Biochemist: The target is a winged helix-turn-helix domain-containing protein from Oceanospirillaceae: MKRFTKKEHIIVHLIQRGQISSWEAIASYRHTRLSTVIHELRRAGASIKTVDEPHLGGTHARYLVLDRDSVINTLTPPMRERIEFLMKSANDGTY

The starting design is a 64-residue minibinder: PTEEEVAKNPSKIMKLEKKVVKKEFAIALEEMKKNGLDEPLDDEQMDEVEDKAYPEVMAELIAQ

The predicted pose of the binder on its target:
């Protein structure tokens, strides 16, 4: 069983939360290449909007999922299975 | 500052991101040279590159 990649964790975050910012990806997943993940999802058909958020040190991108099914539909069957397993594992961590 | 304090501070996260991306690029290029430069690194390989770069940059930020 392979470990889940940071991309897979981010996809789960997008499906469950509907949005993510660049600083949240770094803070939560130590993933500094969020824009690459978003670009790949968009190329596969995902409906995601970019919004710039001002911060004291400049601006960071926030990505808003406009259509949750559009993200889910980009997943290949193997990736979809892994994503579904990861989401179930997070829920099973609840007593 | 601790890693958790950096992660909670958007300004420090921006600085961290810029430095980690630069280091990731250098490490990724070296890994691609091992593979002949014709194939991009896959997601697992890129996660390993980030896991190498992130602690080094974090240590630099903490030391400042």

Where do they meet?

Structural biologist: The binder's helix 2 lies against the target's W23, I26, T32, H55 and H60. Its acidic helix 3 faces a largely basic stretch of the target, including K2, K6, R30, H31 and R33, and helix 1 also reaches R30. All the structures and outcomes we discuss are computed predictions, not measurements.

Biochemist: Would I to V at position 13, V to L at 20 and E to Y at 44 hurt binding?

Structural biologist: No, they're predicted to help. Y44 trades a salt bridge with target K2 for packing against K2, R3 and T5, plus a hydrogen bond to R3's backbone. V13 keeps target W23 but loses I26, and L20 still meets target T32. No single mutation can take the credit. This variant becomes the template, the design that further mutations are made on.

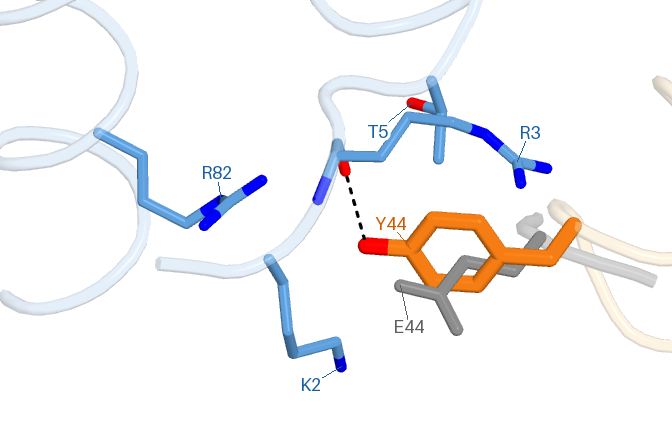
E to Y at position 44 near target K2, R3 and T5, with the old side chain gray, the new one orange and target residues blue. These views use one predicted model apiece and draw its polar contacts as dashes; only those that persist from model to model count as bonds in the text.

Biochemist: Does the variant with L to Y at position 16 and Y to S at 44 outperform the template?

Structural biologist: No, it's predicted to underperform. The small serine only grazes target T5, giving up the tyrosine's packing and hydrogen bond, which may explain the drop. Position 16 loses just a faint contact with target W23.

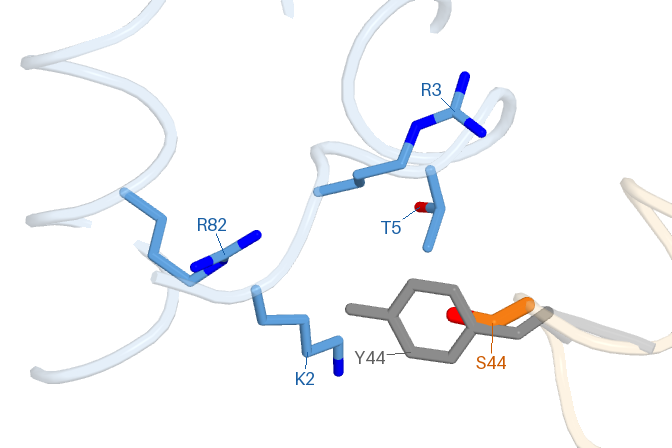
Y to S at position 44, near target K2, R3 and T5.

Biochemist: Do A to L at position 7, E to F at 17 and Y to E at 44 make a better binder?

Structural biologist: Yes, in the prediction they do, and all three carry forward. F17 adds target R30 and T32 to its contact with I26, L7 stays against target W23, and E44 only brushes the tyrosine's former partners. The binder shifts, so its S11 hydrogen-bonds to target H55 and the backbone of L56 and G57, while its L20 and E24 leave T32. The gain could have several sources.

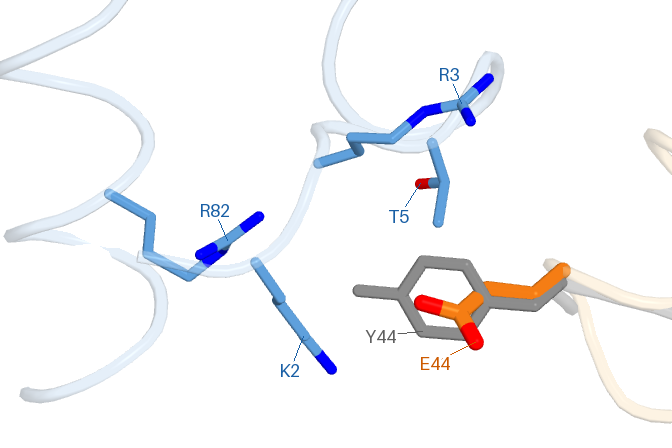
Y to E at position 44, near target K2, R3 and T5.

Biochemist: Would D to K at position 38 and M to Y at 46 hurt?

Structural biologist: Yes, they're predicted to hurt, so the template stays. Y46 adds target H31 to its contact with R33, but the binder's P10 and S11 lose target H55, perhaps outweighing that gain. Position 38, in a loop, has no lasting target contact either way.

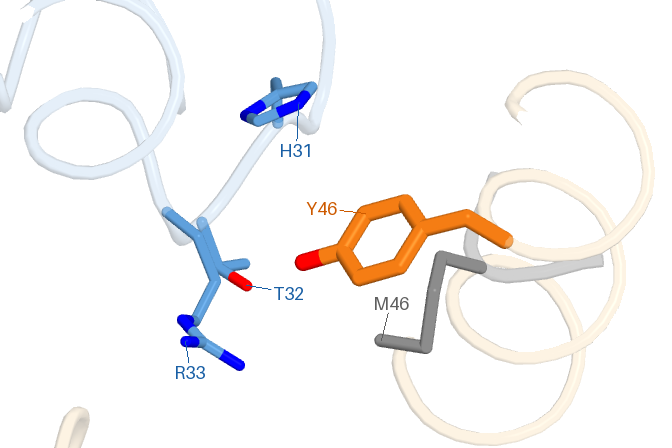
M to Y at position 46, beside target H31, T32 and R33.

Biochemist: Does the variant with N to L at position 9, M to S at 14 and V to A at 21 outperform the template?

Structural biologist: No, it's predicted to fall far short. M14 rests against target W23 and I26, while serine holds neither, and losing that hydrophobic cover is a plausible cause. A21 gives up a light touch on target T32, and position 9 stays off the interface. The binder also shifts, and its P10 leaves target W23 and H55.

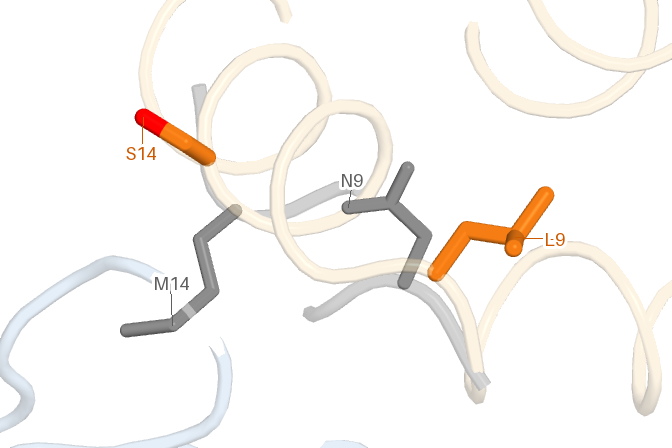
M to S at position 14 and N to L at 9, with the old binder laid onto the new pose and no target residue close enough to draw.

Biochemist: Do E to D at position 30 and V to I at 49 make a better binder?

Structural biologist: No, predicted binding is about the same, and neither is kept. Both are conservative changes at positions that don't engage the target, although the binder's E50 loses its packing against target T32.

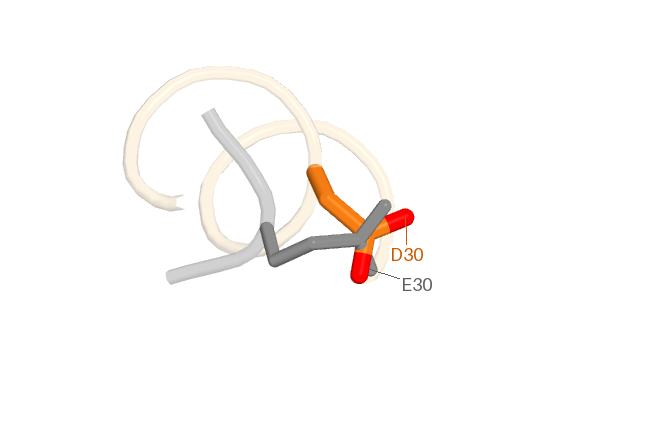
E to D at position 30, with no target residue close enough to draw.

Biochemist: Would P to F at position 10, S to L at 11 and E to Y at 50 hurt?

Structural biologist: Yes, they're predicted to hurt badly. In the template, P10 sits against target W23 and H55, S11 hydrogen-bonds around target L56, and E50 pairs with target K6 and hydrogen-bonds to T32. The variant can't be placed reliably on the target, so I can only infer that disturbing these contacts is costly.

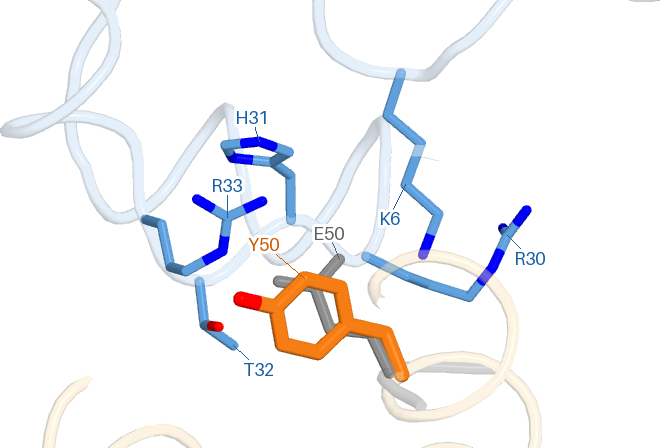
E to Y at position 50, with the variant laid onto the template's pose near target K6, H31, T32 and R33.

Biochemist: Does the variant with F to E at position 17 and D to E at 51 outperform the template?

Structural biologist: Yes, by a wide predicted margin, and it becomes the template. D51 forms a salt bridge with target K6 alone, whereas the longer E51 bridges both K6 and R30. E17 keeps only target I26, and the binder's E3 regains its salt bridge to R30. Acids may suit that arginine better than a phenyl ring does, though the two mutations aren't separated.

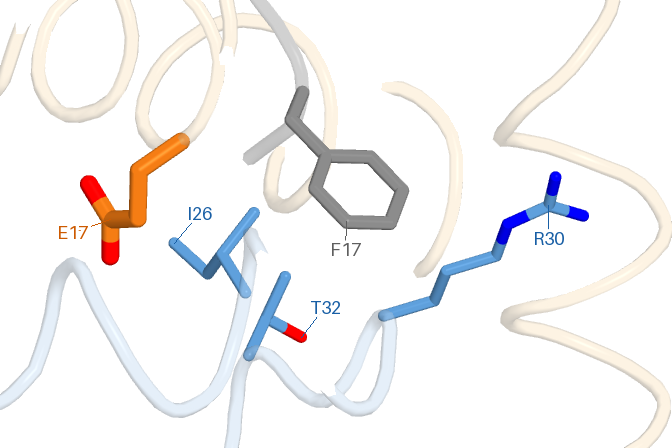
F to E at position 17, near target I26, R30 and T32.

Biochemist: Do S to H at position 11 and E to L at 50 make a better binder?

Structural biologist: No, a far worse one is predicted. E50 now forms salt bridges with target K6 and R33 and hydrogen bonds with H31 and T32. Leucine touches K6 and H31 but can't supply those polar bonds. H11 also loses serine's hydrogen bond to the backbone of target L56, so both may contribute.

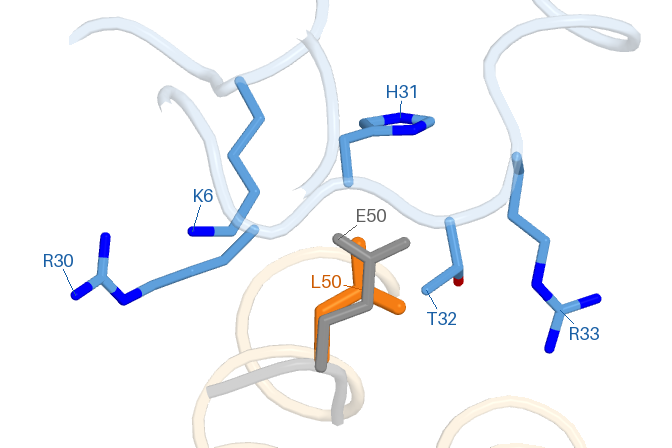
E to L at position 50, among target K6, H31, T32 and R33.

Biochemist: Would D to I at position 43 and E to R at 48 hurt?

Structural biologist: Yes, a large loss is predicted. E48 pairs with target R3, and arginine puts a positive charge there instead, probably turning attraction into repulsion. I43 settles against target T5, but removes another acid from near K7 and R33.

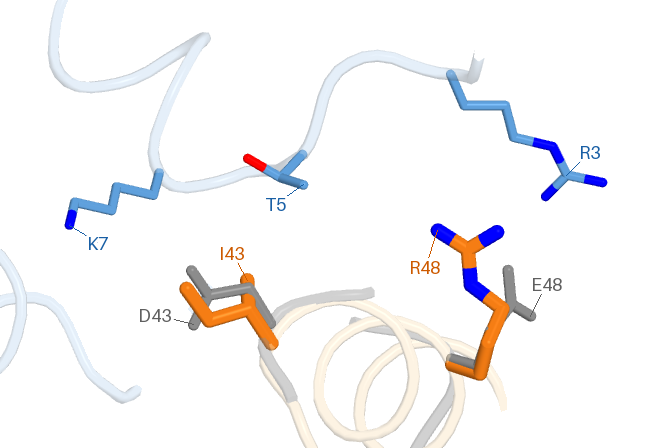
D to I at position 43 and E to R at 48, near target R3, T5 and K7.

Biochemist: Does the variant with P to Q at position 10 and E to Y at 50 outperform the template?

Structural biologist: No, it's expected to underperform badly. Q10 keeps target W23 and adds a hydrogen bond to H55, although the binder's S11 loses target L56. Y50 lies against target K6, H31 and R33 without glutamate's salt bridges or hydrogen bonds. Packing seems a poor substitute for charge there.

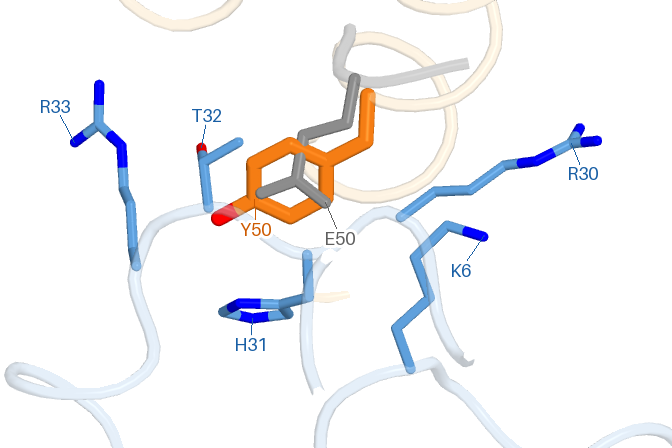
E to Y at position 50, among target K6, H31, T32 and R33.

Biochemist: Do E to D at position 51 and Y to R at 54 make a better binder?

Structural biologist: No, the prediction is much worse. D51 still bridges target K6 and R30 but loses its packing against K6. R54 stays against R30 and gains a hydrogen bond to the backbone of target I26. A positive charge beside R30 may be unwelcome, and the binder's E3 loses its salt bridge there.

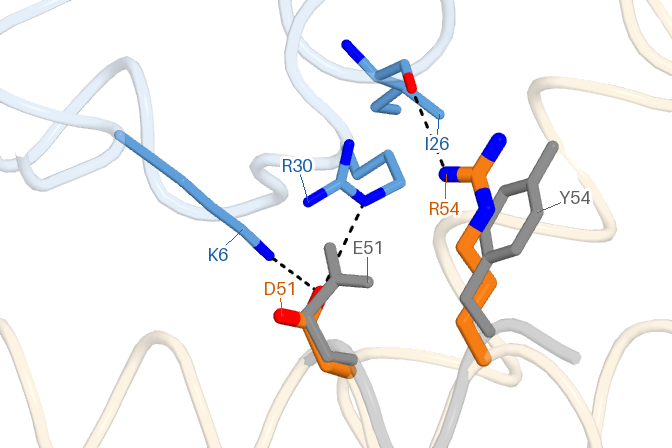
E to D at position 51 and Y to R at 54, near target K6, I26 and R30.

Biochemist: Would E to A at position 17, E to F at 50 and E to D at 51 hurt?

Structural biologist: Yes, predicted binding drops sharply. F50 replaces glutamate's polar network with packing against target R30 and T32, D51 reaches target K6 but not R30, and A17 hardly meets target I26. The lost salt bridges are a likely cause.

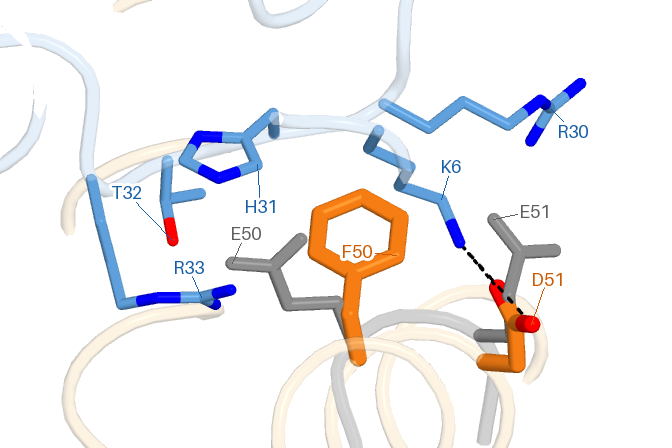
E to F at position 50 and E to D at 51, near target K6, R30, T32 and R33.

Biochemist: Does the variant with L to F at position 7, F to L at 25 and Y to W at 54 outperform the template?

Structural biologist: No, it's predicted to do far worse. Position 7 moves from target A27 to W23, and W54 stays against target R30, which loses its salt bridge with the binder's E3. Position 25 stays off the interface, but might affect the binder's own fold. The contacts don't clearly explain so large a drop.

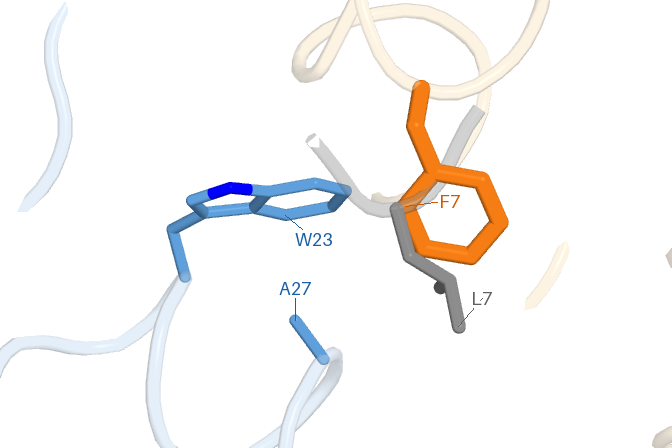
L to F at position 7, near target W23 and A27.

Biochemist: Do D to N at position 43 and E to Q at 44 make a better binder?

Structural biologist: No, a much weaker one is predicted. Acids and amides alike only skim the target around T5. Since the shapes change little, I suspect the lost charges matter through longer-range attraction to target K2, R3 and K7. The binder's M14 also slips off target S22 and W23.

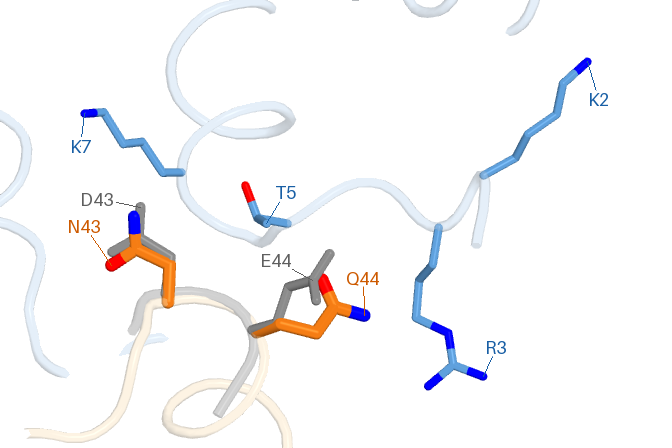
D to N at position 43 and E to Q at 44, near target K2, R3, T5 and K7.

Biochemist: Would E to I at position 3, L to F at 7 and E to Y at 17 hurt?

Structural biologist: Yes, they're predicted to hurt a great deal. F7 adds target W23, and Y17 adds target R30 and T32, including a hydrogen bond to R30's backbone. But I3 can't keep the salt bridge to R30, and the new contacts apparently don't make up for losing two acids.

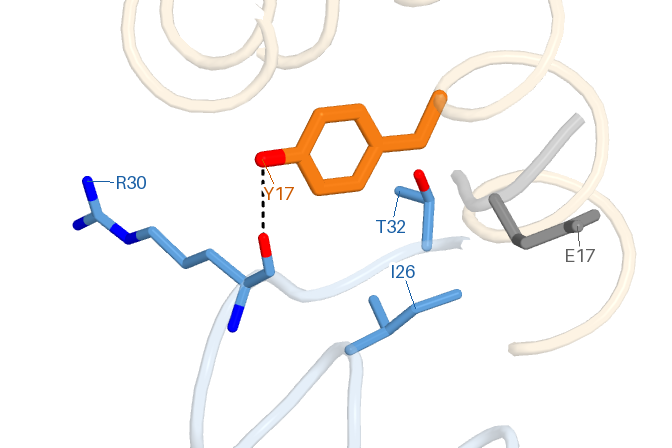
E to Y at position 17, near target I26, R30 and T32.

Biochemist: Does the variant with L to W at position 16 and E to W at 17 outperform the template?

Structural biologist: No, it's predicted to trail far behind. W16 loses leucine's faint contact with target I26, while W17 spreads over target I26, R30 and T32. As with phenylalanine at 17, the salt bridge from the binder's E3 to R30 is missing, so a ring may get in the way. The binder's L7 also leaves target A27.

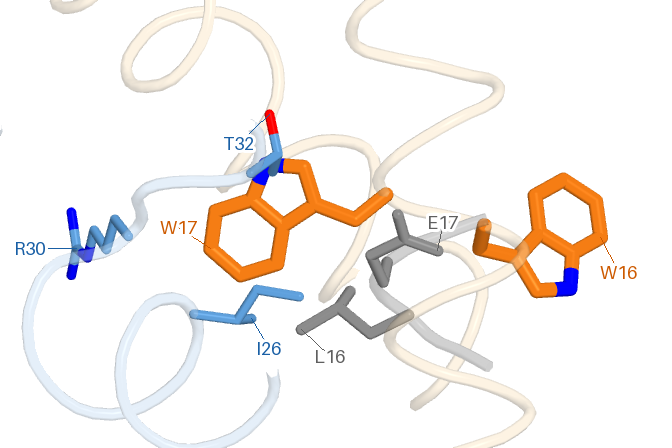
E to W at position 17 and L to W at 16, with target I26, R30 and T32.

Biochemist: Which design is best overall?

Structural biologist: The template that came from F to E at position 17 and D to E at 51: PTEEEVLKNPSKVMKLEKKLVKKEFAIALEEMKKNGLDEPLDDEQMDEVEEKAYPEVMAELIAQ

It's predicted to bind far better than the start, with a confidently modelled interface. Its net mutations are A to L at position 7, I to V at 13, V to L at 20 and D to E at 51.

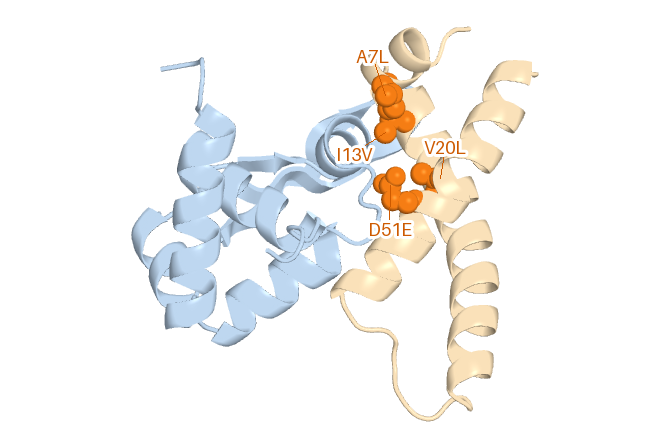
The final complex, with the target pale blue, the binder pale orange and side chains that differ from the start as orange spheres.

Biochemist: So what does this target want from a binder?

Structural biologist: The predictions favor an acidic helix 3, though the mutations come in groups, so each position's role is inferred. The binder's E50 ties together target K6, H31, T32 and R33, and every variant replacing it fares far worse. Its E51 spans target K6 and R30, D47 hydrogen-bonds to K6's backbone, and E48 pairs with target R3. The binder's E3 and Y54 add a salt bridge and packing at R30.

They also favor moderately sized nonpolar side chains, the binder's L7, P10, V13 and M14, over the target patch around W23, I26 and A27. A small hydrogen-bonding residue at position 11 suits the backbone of target L56, and the binder's L20 and E24 cover target T32.

They disfavor positive charge near target R3 or R30, neutralizing binder positions 43 and 44 together, and cutting back M14. With E51 in place, they also disfavor variants with rings at binder positions 7 or 17. Around the target's basic residues, they generally favor keeping an acid over trading it for more packing.